The target was the XRE-family HTH domain of a DNA-binding transcriptional regulator from Lachnospiraceae.

Target sequence: MKYFDAEQIKIMGERIKNARIKSGLTQREVADELGVTSEMVIRIEKGKSACKTDHIFILCQLFNISADYLLYEKKMQEEKIANLKLDNMIDNLLQDVDEFEKNKIFRIIQLMLEKQPS

Starting nanobody (VHH), numbered sequentially: QVQLVESGGGLVRTGGSLRLSCAASGSILSSYVRKWYRQAPGLQREWIATITSQGRAFYASSVEGRFTGSRENEETVYLYLNNLEPEDTAVYYCEVFNTRTGVHYWGQGTQVTVSS

Predicted structure:
Amino acid sequence: MKYFDAEQIKIMGERIKNARIKSGLTQREVADELGVTSEMVIRIEKGKSACKTDHIFILCQLFNISADYLLYEKKMQEEKIANLKLDNMIDNLLQDVDEFEKNKIFRIIQLMLEKQPS
Amino acid sequence: QVQLVESGGGLVRTGGSLRLSCAASGSILSSYVRKWYRQAPGLQREWIATITSQGRAFYASSVEGRFTGSRENEETVYLYLNNLEPEDTAVYYCEVFNTRTGVHYWGQGTQVTVSS
């Protein structure tokens, strides 16, 4: 089964284009940041070419958008993610935390979860 | 190993202006994107500006038209804060992201206080 069929590539391209327009950057300016030609950016935005993994990473950082937003929302049903509730909310909060801070949070969580003797 | 130092913060009156700078040192930085964030007391850190590796800048809607970012060179970027309002009071942070290593680096921040 393909993860990026033609429809998914087109949707990803539309989301990249929308992010670029919001930022005010031209296709040439995005191409410069990706190290590709302006024609490649045009093809990506039109859904004629898929983004490489490296380019997805750069675009997410450049435009302050999530990889989930670019990679197609329908693979991740927002309702099911919300219904997994607090566990997924905690996981999402920790994704942006560096490893040093994660260790501190982990130690705090261990203290809070220490079982009370009955 | 990249070190960032923000400077240029201070106390300024409403309508005033400041220039913040972010100096990076350490490893070679020629391909790094620079971002400016701010954090007011009790609030989440807010992205406000991005300065691309090629020196192009773009902004969050909350500051667009009032703040201007520029790149002096590979090491140093600026954020010009104009028409400041009390709501702009925050600690301002510079962040660099190395797209090849996936590592983020943050500075200590510089305080901006805007009085009525």

All structures and binding outcomes described here were computed rather than measured.

When K35N and F58I were made, binding was predicted to be far poorer. The binder's Lys35 had hydrogen-bonded to target Asn64 and the Gln61 backbone, while Phe58, in CDR2, had covered a largely nonpolar target patch of Ser23, Leu25, Leu62 and Phe63. The variant could not be placed reliably, and neither replacement could be blamed alone.

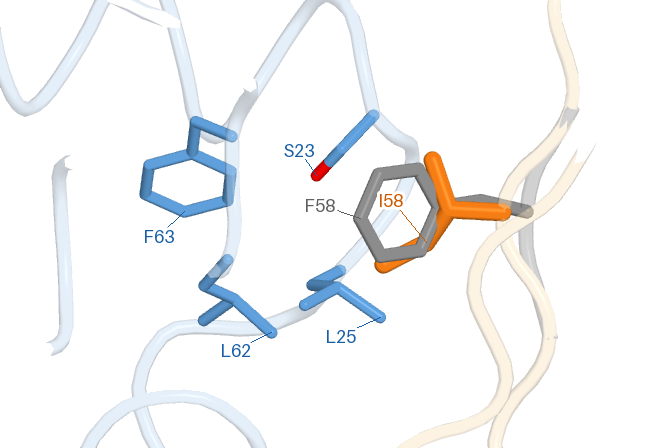
F58I on the earlier pose near target Ser23, Leu25, Leu62 and Phe63, with the old side chain gray, the new one orange and target residues blue. In every panel, a dashed line is a polar contact in that particular model; some don't hold up in repeat predictions, and the text doesn't count them.

The T52R and F58M changes seemed to hurt predicted binding severely. Thr52, in CDR2, had hydrogen-bonded to target Glu33. Although arginine complements that charge, it may have been too large here; without a dependable pose, the cause remained open.

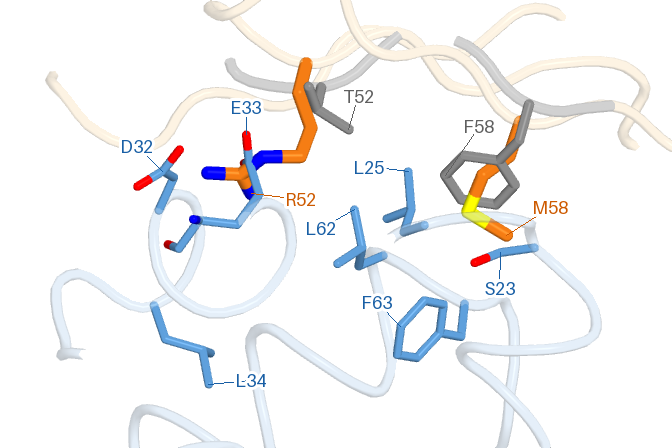
T52R and F58M on the earlier pose near target Leu25, Glu33 and Phe63.

With F58D alone, the binder was expected to bind far more loosely. No trustworthy complex emerged, plausibly because burying a carboxylate against the target's leucines and Phe63 is costly.

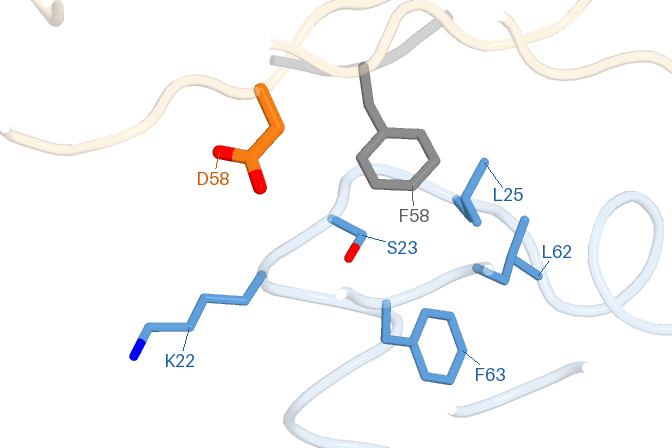
F58D near target Ser23, Leu25, Leu62 and Phe63.

When F58L was made, modelled binding was better, and this variant became the best design so far. Leucine gave up target Leu62 but still met Ser23, Leu25 and Phe63. The patch evidently did not require an aromatic ring, although the contacts did not explain the gain.

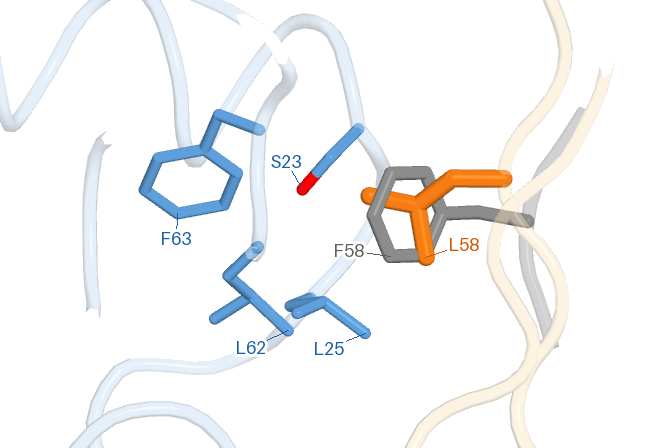
F58L near target Ser23, Leu25, Leu62 and Phe63.

The Q54R and G102F changes seemed to help predicted binding, and both were carried forward. Arg54 kept its backbone hydrogen bond to target Glu33 and also lay against the acidic Asp32. In CDR3, Gly102 had only grazed target Phe57, whereas phenylalanine rested on target Asp54 and Ile58. The binder's Val33 also gained contact with target Leu62. Either charge complementarity or added burial could have contributed.

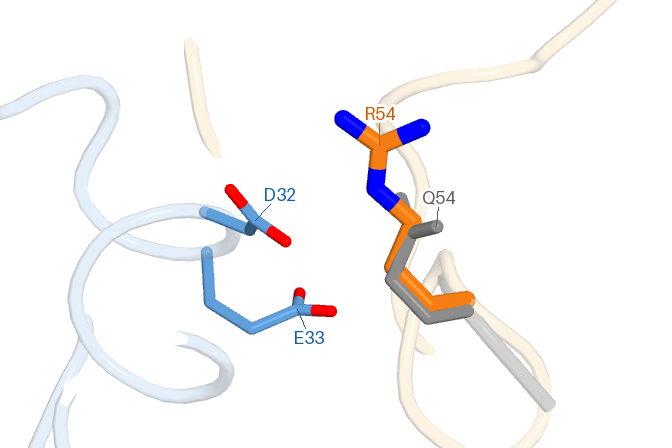
Q54R near target Asp32 and Glu33.

Once T99A was introduced, the binder was predicted to bind more loosely. Alanine still touched target Ile58, but the binder's Phe102 lost both its contacts and Thr50 lost a hydrogen bond to the target's Leu62 backbone. Threonine may therefore have helped position CDR3.

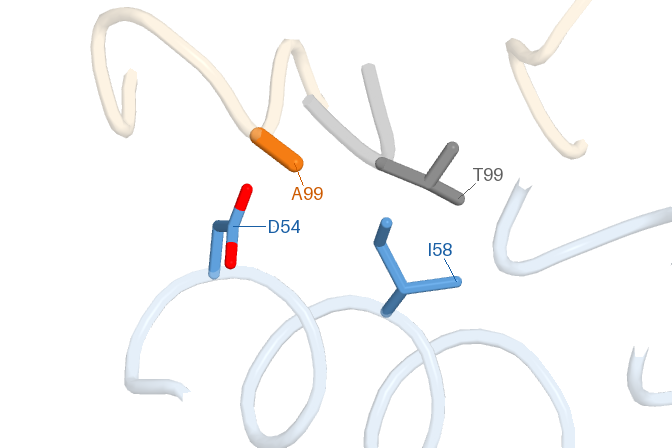
T99A near target Asp54 and Ile58, with the old binder on the new pose.

When R54Y, L58N and F102Y were made, computed binding was far poorer. Both tyrosines retained their predecessors' target neighbours, though position 54 lost its backbone hydrogen bond. Asn58 hydrogen-bonded to target Ser23 but left Leu25 and Phe63. Losing that nonpolar contact was a plausible cause, though not an isolated one.

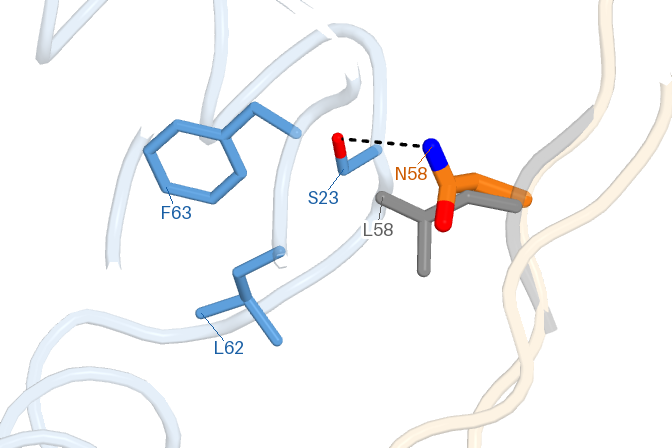
L58N near target Ser23, Leu62 and Phe63, with the old binder on the new pose.

The V33I, L58F and F102G changes together seemed to do little to predicted binding and were not kept. Ile33, in CDR1, met target Leu62 as valine had, and position 58 exchanged target Phe63 for Leu62. Gly102 gave up target Asp54 and Ile58, so gains and losses may have cancelled.

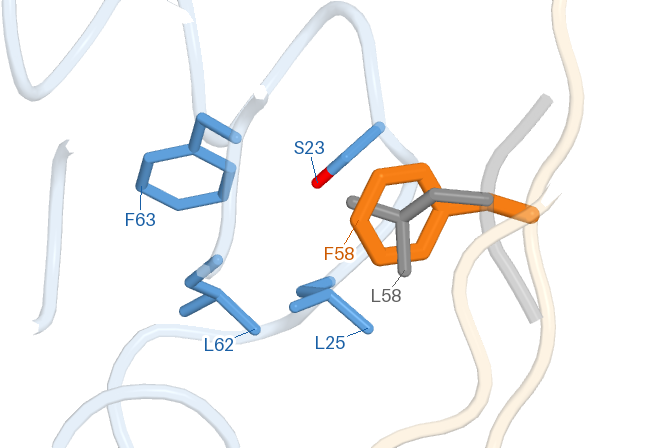
L58F near target Ser23, Leu25, Leu62 and Phe63.

Once K35L was introduced, the binder was expected to bind far more loosely. Lys35 had hydrogen-bonded to both the backbone and side chain of target Gln61. Leucine's side chain cannot donate such bonds, which probably explained why no reliable pose was found.

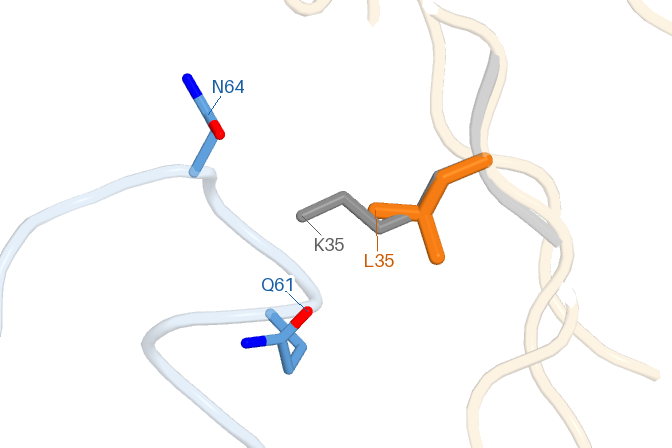
K35L on the earlier pose near target Gln61 and Asn64.

When L58A was made, binding was predicted to be poorer. Alanine reached target Ser23 but not Leu25 or Phe63, and the binder's Thr50 and Thr52 lost hydrogen bonds. The position appeared to need bulk as well as nonpolar character.

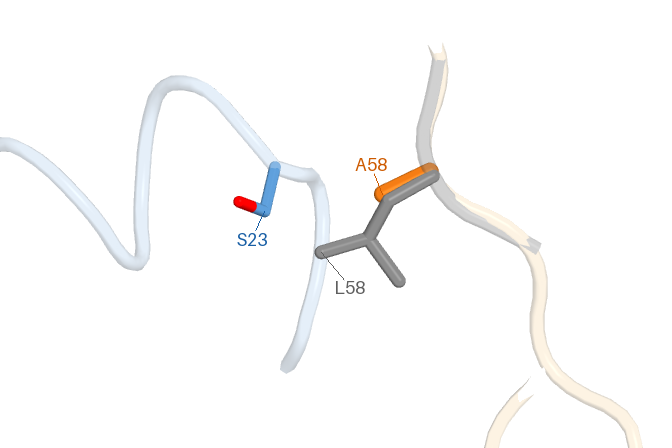
L58A near target Ser23, with the old binder on the new pose.

The V33I, L58F and R100K changes seemed to help modelled binding, giving the new best design so far. Ile33 lay against target Leu62, and Phe58 spanned Ser23, Leu25, Leu62 and Phe63. Neither arginine nor lysine at binder position 100 contacted the target consistently. The earlier variant with V33I and L58F had lacked Phe102, suggesting that this ring mattered, although an indirect effect of R100K could not be excluded.

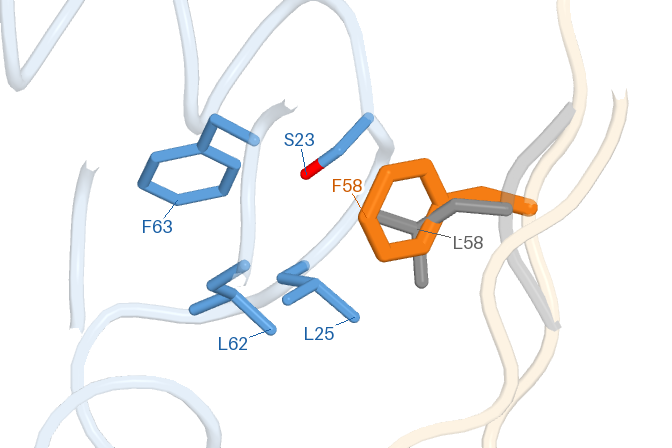
L58F near target Ser23, Leu25, Leu62 and Phe63, with the old binder on the new pose.

With R56F, F97Y and T99I, the binder was predicted to bind far more loosely. Arg56, in CDR2, had formed a salt bridge with target Glu29, hydrogen-bonded to the Gly24 backbone and lain along Leu25; phenylalanine merely leaned on Glu29. In CDR3, Tyr97 kept target Gln61 but lost Phe57 and Ile58, and although Ile99 reached both, Phe102 lost target Asp54 and Ile58. Either loop could have accounted for the decline.

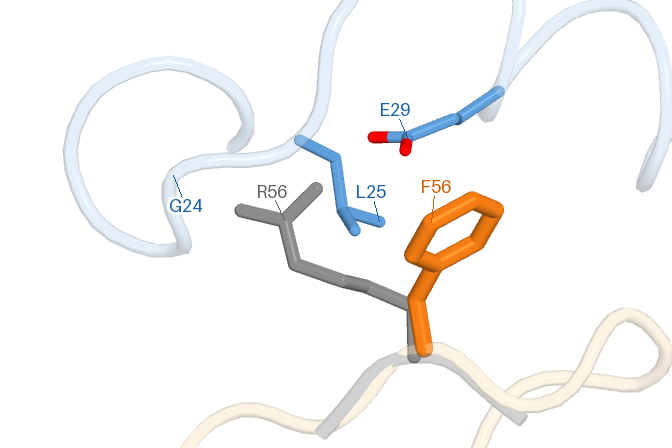
R56F near target Gly24, Leu25 and Glu29.

When R54H and F102D were made, computed binding was far poorer. Arg54 had formed a salt bridge with target Asp32, and Phe102 had covered target Asp54, Phe57 and Ile58. No credible pose resulted, but a mostly neutral histidine would be expected to weaken the ion pair, and aspartate might have been repelled by target Asp54.

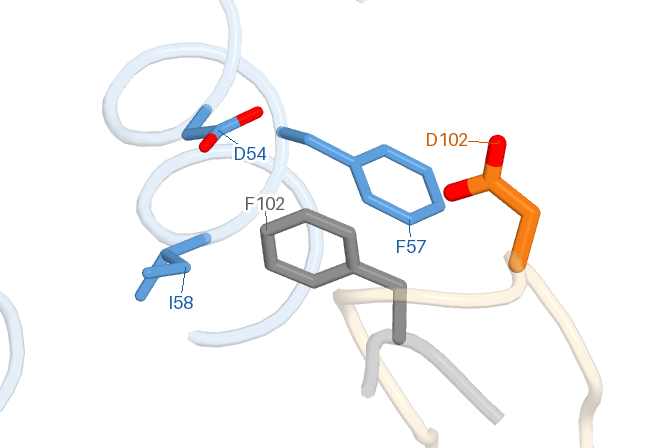
F102D on the earlier pose near target Asp54, Phe57 and Ile58.

The T52G, S53Y and F58Y changes seemed to hurt predicted binding greatly. The binder sat differently: Gly52 only brushed target Glu33, Tyr53 reached target Ile58, and Tyr58 left Ser23, Leu62 and Phe63 for Glu29 and Glu33. Removing threonine while adding polar rings may have disfavored the original CDR2 fit.

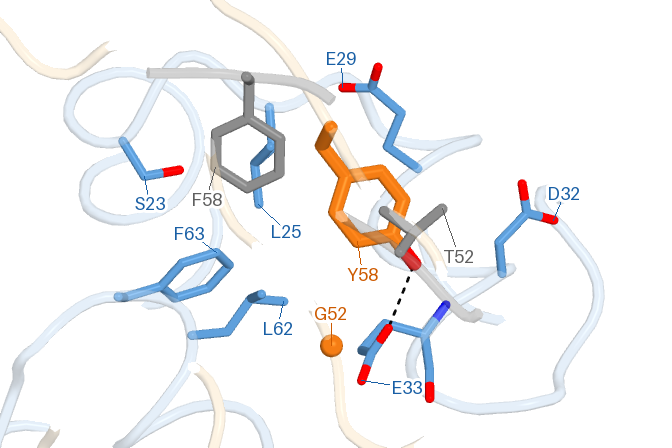
T52G and F58Y near target Leu25, Glu29, Glu33 and Phe63.

Once T52N, S53V and F58Y were introduced, the binder was expected to bind far more loosely. Its placement was uncertain. Valine removed the Ser53 hydroxyl that had bonded to target Glu33, asparagine altered the adjacent packing, and tyrosine added a hydroxyl at the nonpolar patch; their effects could not be separated.

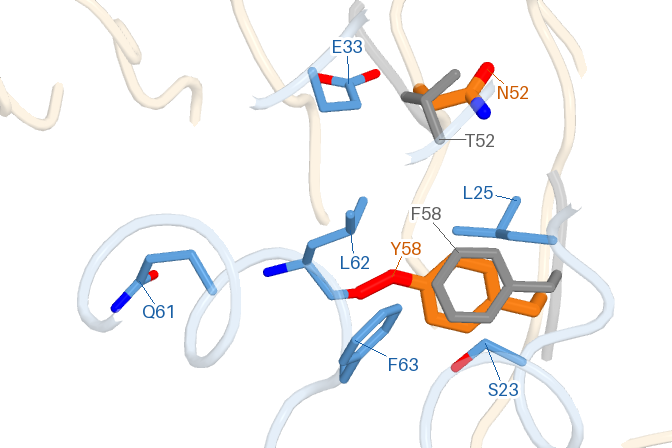
T52N and F58Y near target Leu25, Glu33, Leu62 and Phe63.

When S53Y was made alone, modelled binding was poorer. The backbone hydrogen bond to target Glu33 survived, but the side-chain bond did not. Serine's short reach probably placed its hydroxyl where tyrosine's could not go.

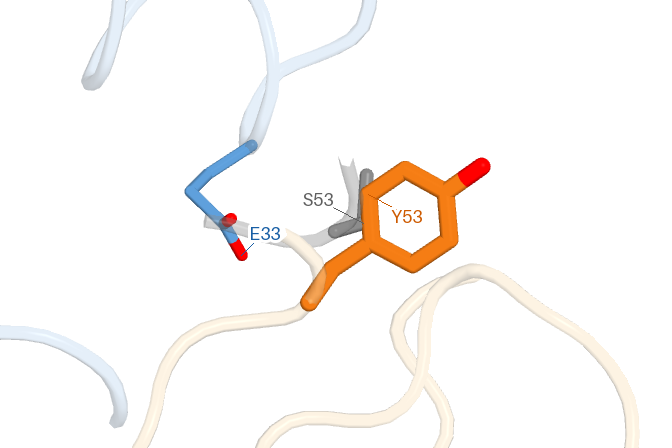
S53Y near target Glu33.

The R54Q and V103E changes seemed to leave predicted binding about the same and were not kept. Gln54 lost the salt bridge and only skimmed target Asp32 and Glu33, while binder position 103 made no lasting contact before or after. The salt bridge thus appeared dispensable, unless Glu103 compensated indirectly.

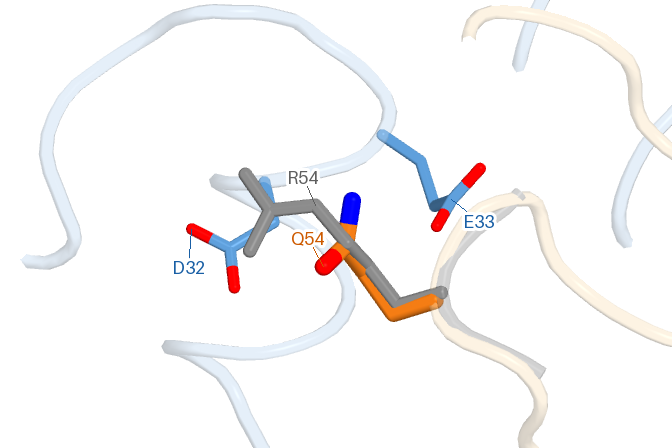
R54Q near target Asp32 and Glu33.

The best design overall carried V33I, Q54R, R100K and G102F, with Phe58 restored. It had a confidently modelled interface and was predicted to bind far better than the starting nanobody.

Final sequence: QVQLVESGGGLVRTGGSLRLSCAASGSILSSYIRKWYRQAPGLQREWIATITSRGRAFYASSVEGRFTGSRENEETVYLYLNNLEPEDTAVYYCEVFNTKTFVHYWGQGTQVTVSS

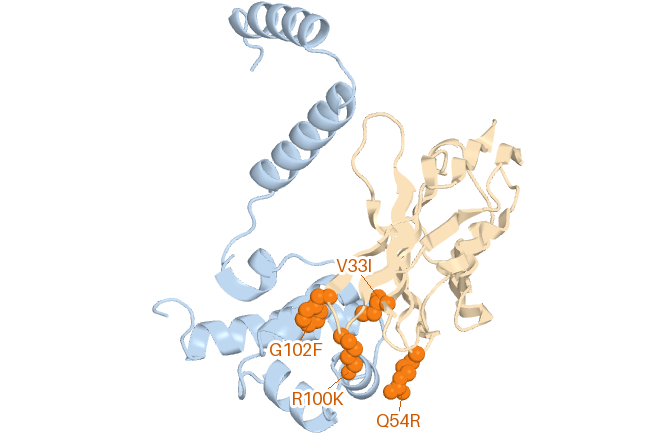
The final complex, with the target pale blue, the binder pale orange and side chains that differ from the start as orange spheres.

The predictions favored a bulky nonpolar residue, phenylalanine or leucine, at binder position 58 against the target patch around Leu25 and Phe63. They also favored hydrogen-bond donors of suitable length: Lys35 for target Gln61 and Asn64, and Ser53 for target Glu33. Thr99 was preferred to alanine beside target Ile58. Support came only from combined replacements for Phe97 and Phe102 over target Phe57 and Ile58, for Thr52 beside target Glu33, and for Arg56 paired with target Glu29; the charge of Arg54 seemed less important. The predictions argued against small, polar or charged residues at binder position 58, against losing the donors at 35 and 53, and, less certainly, against an acid at 102.